Designing a minibinder against an archaeal SWIM-type domain protein

The target was a SWIM-type domain-containing protein from Archaea. Its site was a largely aromatic surface of helices and loops, with charged residues alongside.

Target sequence: MRKGYTQIVLKEEEAKRIEQFIKSDKRFEGRTFSNAAKTILLEYIEYHDYLRRYGPFLKFIGAEGNLIFIYDHFIDRIVEVEVHDRMLYCRYHGNSECAHIGFCFAVPELYRVFNEKGFKQPKRIVEDEK

Starting binder, 73 residues: MSEEEAIRRMFEKLDELKREYGLSEKELRAFREYFKAKIEEFFEYFNSEKAARAFLNFLFQSAEFMAKKLKNQ

Predicted complex (target, then binder):
Amino acid sequence: MRKGYTQIVLKEEEAKRIEQFIKSDKRFEGRTFSNAAKTILLEYIEYHDYLRRYGPFLKFIGAEGNLIFIYDHFIDRIVEVEVHDRMLYCRYHGNSECAHIGFCFAVPELYRVFNEKGFKQPKRIVEDEK
Amino acid sequence: MSEEEAIRRMFEKLDELKREYGLSEKELRAFREYFKAKIEEFFEYFNSEKAARAFLNFLFQSAEFMAKKLKNQ
Repeated sequence: MRKGYTQIVLKEEEAKRIEQFIKSDKRFEGRTFSNAAKTILLEYIEYHDYLRRYGPFLKFIGAEGNLIFIYDHFIDRIVEVEVHDRMLYCRYHGNSECAHIGFCFAVPELYRVFNEKGFKQPKRIVEDEK
Repeated sequence: MSEEEAIRRMFEKLDELKREYGLSEKELRAFREYFKAKIEEFFEYFNSEKAARAFLNFLFQSAEFMAKKLKNQ
């Protein structure tokens, strides 16, 4: 063990979960496991301290097929949002106007899906109640 | 709604949260800058009135969550 350094021990299963998360986040592309894990831990500490990090109560988990998965910290569960042509539908709230729907538009990873479903191109998507 | 109207409604909500949770002037200013930028980014990409209403609802709840976290430590 090098002077001024310490180690933590992880079960193989725990390490695999952390590695999978790291691989799914482009911020860590090209980073070693140790470097990425250290960054995550230090950011978690700073996140809980102050306004410097405005953490949302919703977290994008992923998308599969025509479903978007969001973790909602208020209700402590995964919420499913259905993707349709020019419409998102929240299975939890049973509507298309809730905060879960609004959150989807703040998730950059979903913009390609929105383009395919006719949401993007502001000047080309003019059909609303006006 | 227009971008300007969405920002106005957001600022009104933030004024309410300042009163309700006791935000400082610095905190209010930071919230205004943050949420204004998010609204500007939304209107750069989307033009649906229904989507704008849903997005604003998300921002309202986000602002309240952040205000609660700040004061609940």

The binder met the site mainly through its second and third helices and the loop between them. Each step made a single change to the reference, the best design up to that point. All structures and shifts in binding came from computation, not experiment.

In step 1, Tyr45Lys in the binder's second helix raised computed binding and became the reference. Lysine lay against target Tyr111, as tyrosine had, and its backbone gained a hydrogen bond to that of target Gln121. The binder shifted, bringing its Phe43 and Asn47 to Gln121 while its Phe31 left target Leu51. A backbone bond needs no particular side chain, so lysine probably helped by permitting this placement.

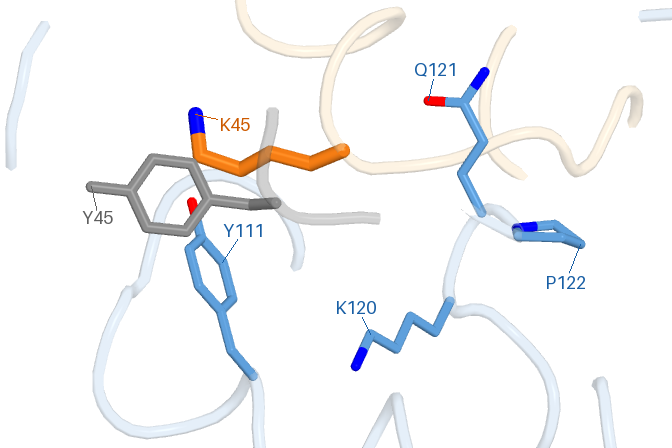
Tyr45Lys near target Tyr111 and Gln121, with the old side chain gray, the new one orange and target residues blue. In every panel, a dashed line is a polar contact in that particular model; the text counts only contacts that most of the models share.

Step 2, Lys38Arg in the same helix, gave a far poorer predicted binder and was dropped. The lysine had no consistent target contact, yet with arginine the binder could not be placed reliably. The contacts offered no explanation.

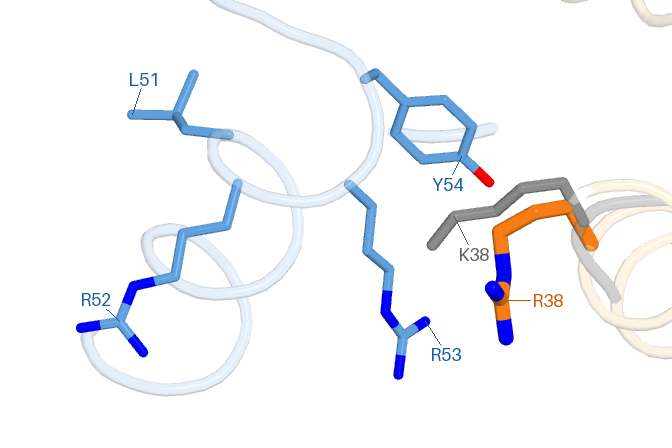
Lys38Arg with target Leu51, Arg52, Arg53 and Tyr54.

With Ala54Lys in the third helix, step 3, computed binding fell sharply. Alanine had fitted against target Glu97 and Ile101, whereas the variant had no dependable docking position. A long side chain probably lacked room, even with an opposite charge nearby.

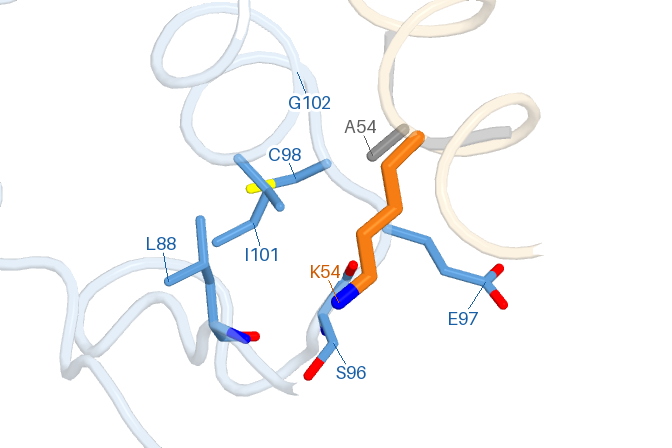
Ala54Lys near target Glu97 and Ile101, with the variant laid onto the earlier design's pose.

Step 4, Leu70Gln near the end of the third helix, was expected to give a stronger binder and was kept. Neither side chain touched the target consistently, so the effect seemed indirect. The binder shifted, and its Lys45 gained a salt bridge with target Glu46 and a hydrogen bond to target Tyr111.

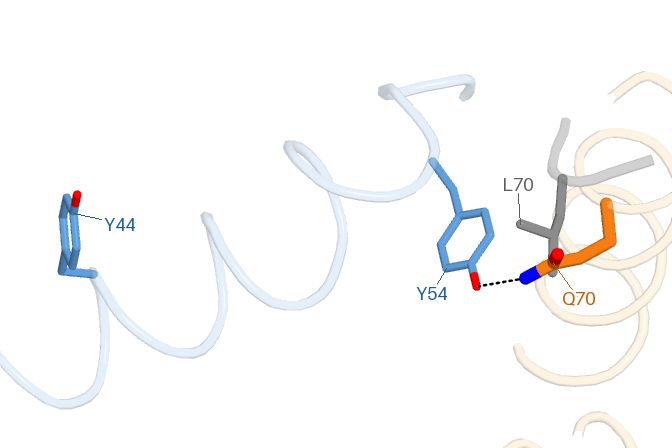
Leu70Gln with target Tyr44 and Tyr54.

Gln61Glu in the third helix, step 5, left computed binding about level and was not kept. The similarly shaped glutamate still rested on target Phe57 and Ala99. Binder Met66 reached target Tyr50, but binder Lys45 lost its salt bridge and binder Ser48 left target Phe119.

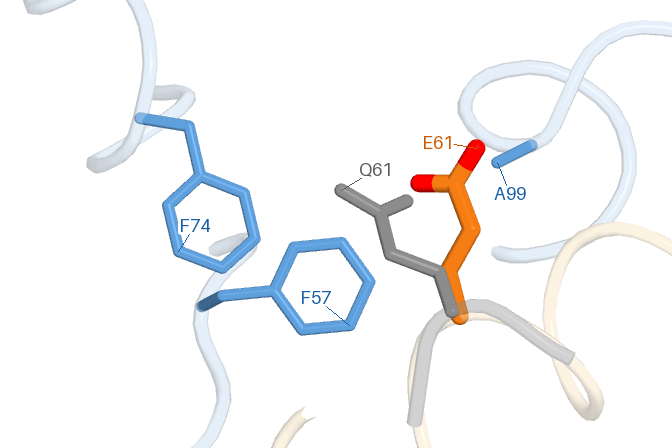
Gln61Glu with target Phe57, Phe74 and Ala99.

In step 6, Arg53Lys on that helix gave an equally good predicted binder, and the reference stayed. Both positive side chains lay against target Glu97 and formed a salt bridge with it.

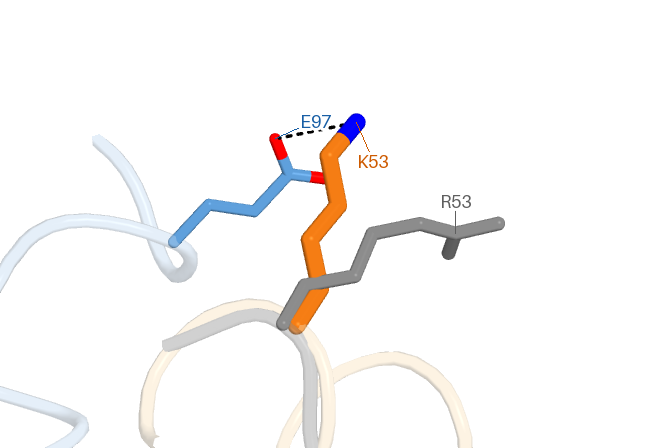
Arg53Lys beside target Glu97.

Step 7, Lys45Asn, sent computed binding down. The shorter, neutral asparagine touched target Tyr111 and Pro122 but lost the salt bridge to target Glu46 and the hydrogen bonds to target Tyr111 and Gln121. Binder Phe46, Asn47 and Ser48 also lost contact with target Phe119, suggesting that lysine helped position the neighboring loop.

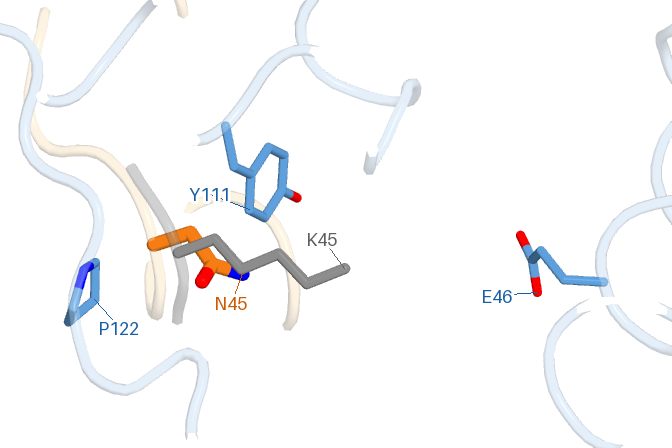
Lys45Asn with target Glu46, Tyr111 and Pro122.

Phe55Ser in the third helix, step 8, was expected to make a much weaker binder. The ring had covered target Gly102, and with serine no convincing complex emerged. Glycine leaves room for a large partner, and a small polar one probably could not fill that space or support the binder's own packing.

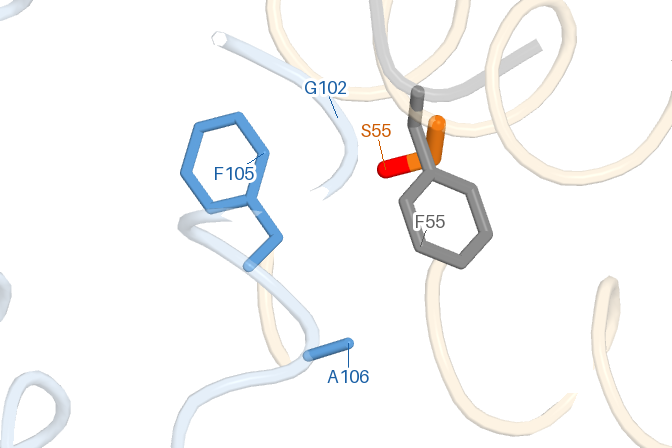
Phe55Ser with target Gly102, Phe105 and Ala106.

Computed binding dropped steeply with Ala51Lys in step 9. This alanine, early in the third helix, had nestled against target Phe105 and Phe119. The variant's placement was uncertain, plausibly because a long, charged side chain did not suit that close hydrophobic fit.

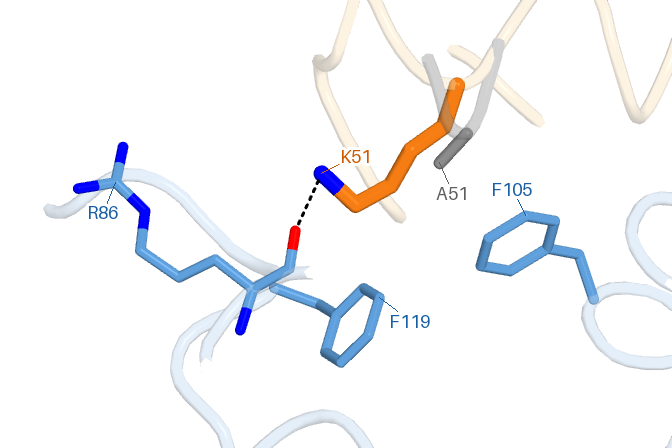
Ala51Lys with target Arg86, Phe105 and Phe119.

Step 10, Tyr34Ala in the second helix, produced a better predicted binder and a new reference. Tyrosine had only grazed target Asp49 and Tyr50, and alanine only grazed target Tyr54. Removing the ring may have let neighbors settle, since binder Lys38 now lay on target Tyr50. Binder Lys45 traded its salt bridge for a hydrogen bond to target Tyr47.

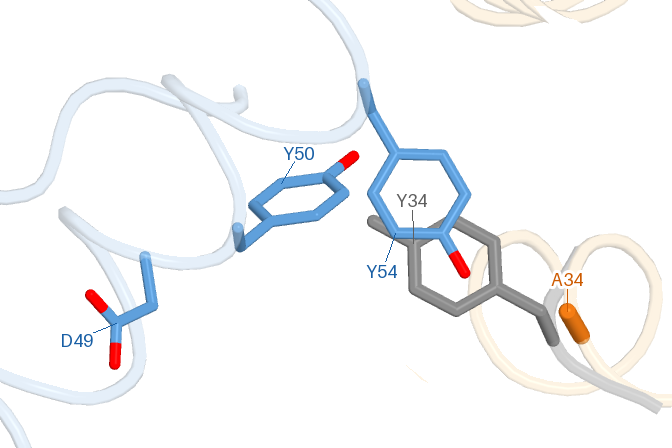
Tyr34Ala with target Asp49, Tyr50 and Tyr54.

In step 11, Met66Phe in the third helix lowered computed binding. Methionine had rested on target Tyr54, and phenylalanine reached target Arg52 and Arg53 too, but binder Lys45 lost its bond to target Tyr47. The rigid ring may have fitted less comfortably despite touching more.

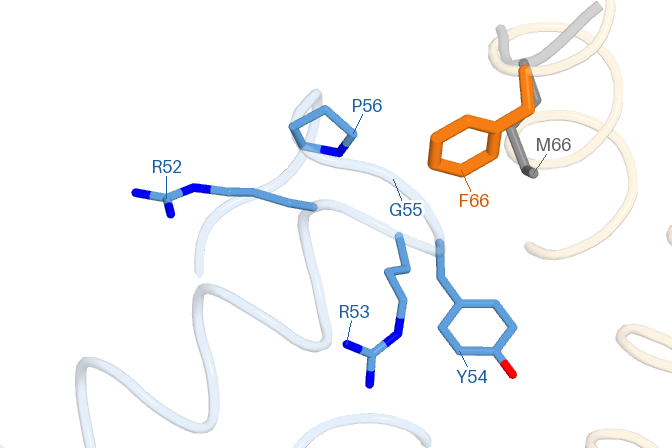
Met66Phe with target Arg52, Arg53 and Tyr54.

Gln61Tyr, step 12, yielded a poorer predicted binder. Tyrosine touched target Phe57 and Ala99 just as glutamine had, while binder Lys45 lost its backbone bond to target Gln121. Since glutamate had been tolerated, bulk seemed to matter more here than charge.

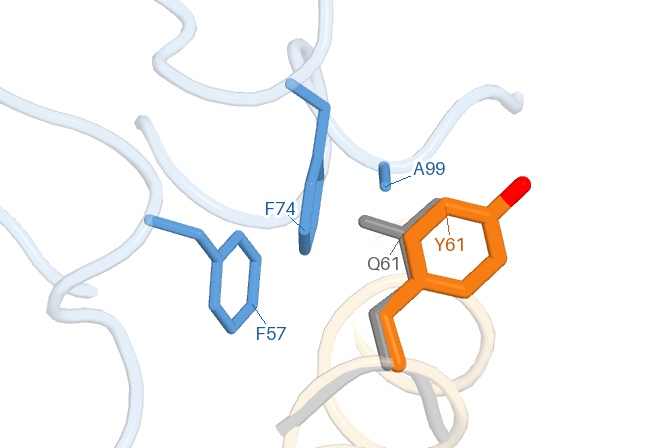
Gln61Tyr with target Phe57, Phe74 and Ala99.

Step 13, Phe65Gln in the third helix, was expected to give a weaker binder. The ring had lain on target Pro56 and Phe57, whereas glutamine touched only target Phe74. Binder Phe55 gained target Phe105, but binder Phe35 and Lys38 both left target Tyr54, and Lys38 also left target Tyr50. A polar amide was probably a poor substitute on this hydrophobic loop.

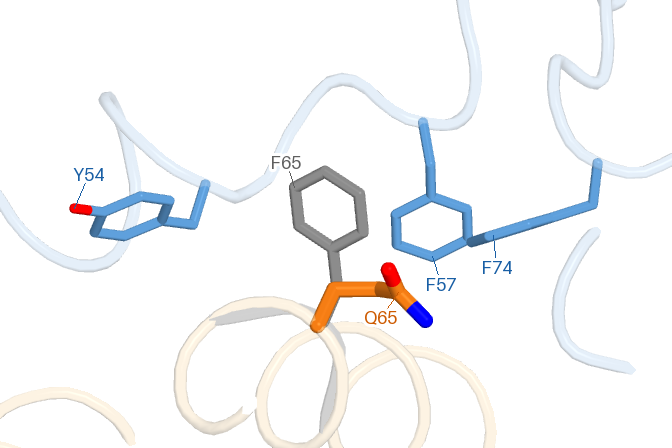
Phe65Gln with target Tyr54, Phe57 and Phe74, the old binder laid onto the new pose.

Step 14 tried Lys38Arg again, and computed binding went up, making this the reference. Arginine kept lysine's packing on target Tyr50 and Tyr54 and added a hydrogen bond to Tyr54. Binder Phe65 gained target Phe74, while binder Lys45 lost its bond to target Tyr47. Unlike in step 2, the binder carried Gln70 and Ala34, and position 38 already lay against the tyrosines, probably giving arginine's flat, hydrogen-bonding tip suitable partners.

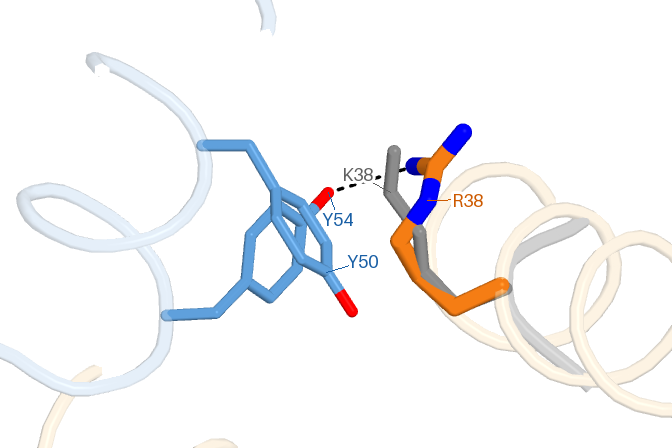
Lys38Arg with target Tyr50 and Tyr54.

Lys50Glu in the third helix, step 15, hardly moved computed binding and was set aside. Lysine had brushed target Ser96 and Glu97, and glutamate brushed only Ser96. Such slight contact probably made the charge reversal unimportant.

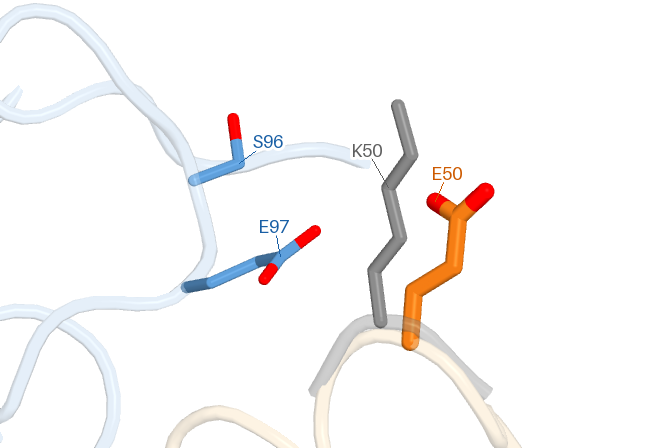
Lys50Glu with target Ser96 and Glu97.

With Phe58Leu in the middle of that helix, step 16, computed binding declined. Leucine retained target Ala99, Gly102 and Phe103 but lost the ring's reach to target Tyr54, Gly55, Phe57 and Leu58. Binder Gln61, Phe65 and Met66 also lost contacts. Hydrophobicity alone apparently did not suffice to fill this pocket.

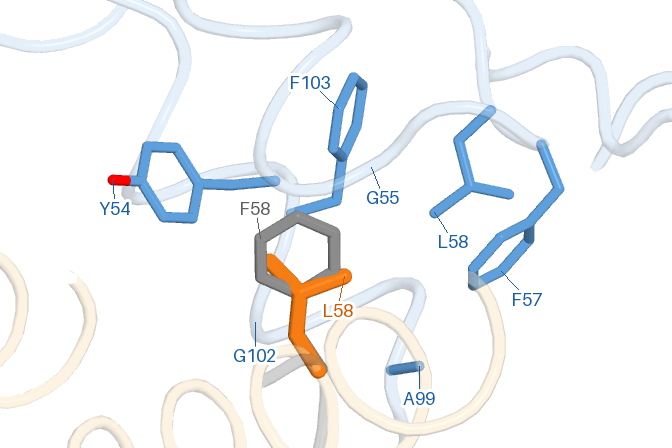
Phe58Leu among target Tyr54, Phe57, Leu58, Ala99, Gly102 and Phe103.

Step 17, Ala34Val, gave a much poorer predicted binder. Valine pressed on target Tyr54, which alanine had merely skimmed, and binder Phe35 and Arg38 lost their contacts with that ring. Size alone did not explain this, since the earlier references had accommodated tyrosine here. Valine branches close to the backbone and may have displaced its neighbors.

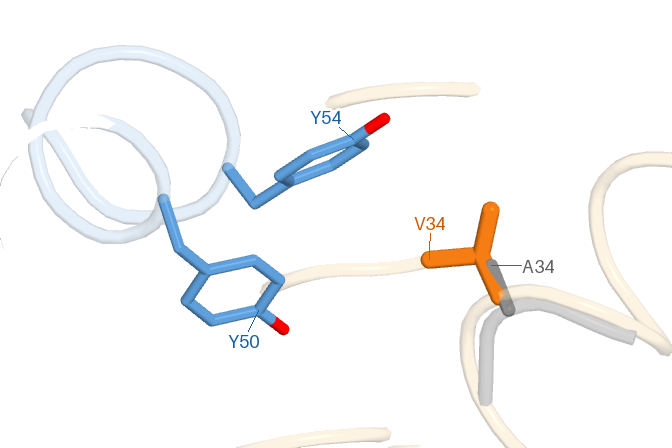
Ala34Val with target Tyr50 and Tyr54.

Arg38Phe, in step 18, was expected to make a weaker binder. Phenylalanine still lay on target Tyr50 and Tyr54 but could not form the hydrogen bond, and binder Met66 left target Arg53. Like the comparison with lysine, this suggested that arginine's bond added something beyond packing.

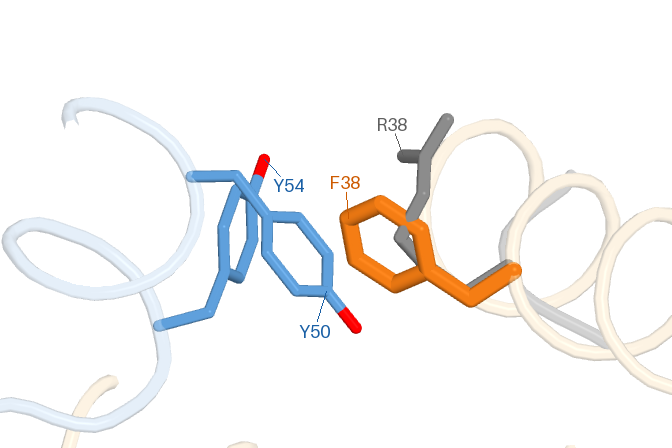
Arg38Phe with target Tyr50 and Tyr54.

The best design overall came from step 14 and carried Tyr34Ala, Lys38Arg, Tyr45Lys and Leu70Gln. It was a far better predicted binder than the start, with a confidently modelled interface.

Final sequence: MSEEEAIRRMFEKLDELKREYGLSEKELRAFREAFKARIEEFFEKFNSEKAARAFLNFLFQSAEFMAKKQKNQ

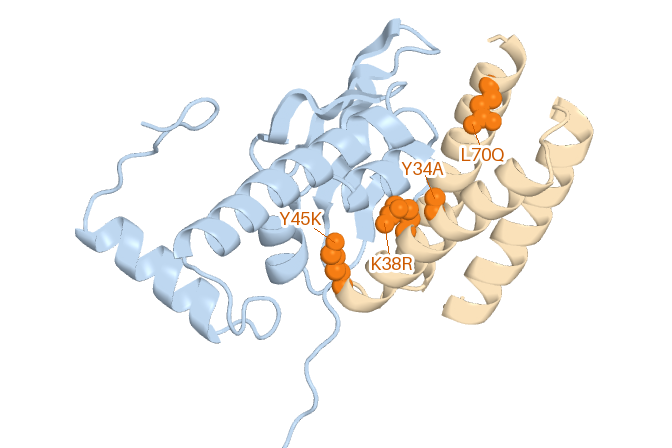
The final complex, with the target pale blue, the binder pale orange and side chains that differ from the start as orange spheres.

The predictions favored an aromatic core on the binder's third helix, with Phe55 over target Gly102, Phe58 in the pocket between target Tyr54 and Phe103, and Phe65 on target Pro56, Phe57 and Phe74. Beside these they favored small residues, with binder Ala51 against target Phe105 and Phe119, and binder Ala54 against target Glu97 and Ile101. Binder Phe42 and Phe46 also covered target Phe105, though neither was varied.

At the edges, the predictions favored binder Lys45 on target Tyr111, with backbone bonds from it and binder Asn47 to the target's Phe119 to Gln121 loop. They preferred binder Arg38 on target Tyr50 and Tyr54, but only once Ala34 and Gln70 were in place. Binder position 50 tolerated either charge, 53 took arginine or lysine, and 61 took glutamine or glutamate. The changes to avoid were shrinking the core rings, putting lysine at binder 51 or 54, placing valine or tyrosine at 34, shortening 45 to asparagine, and adding rings at 38, 61 or 66.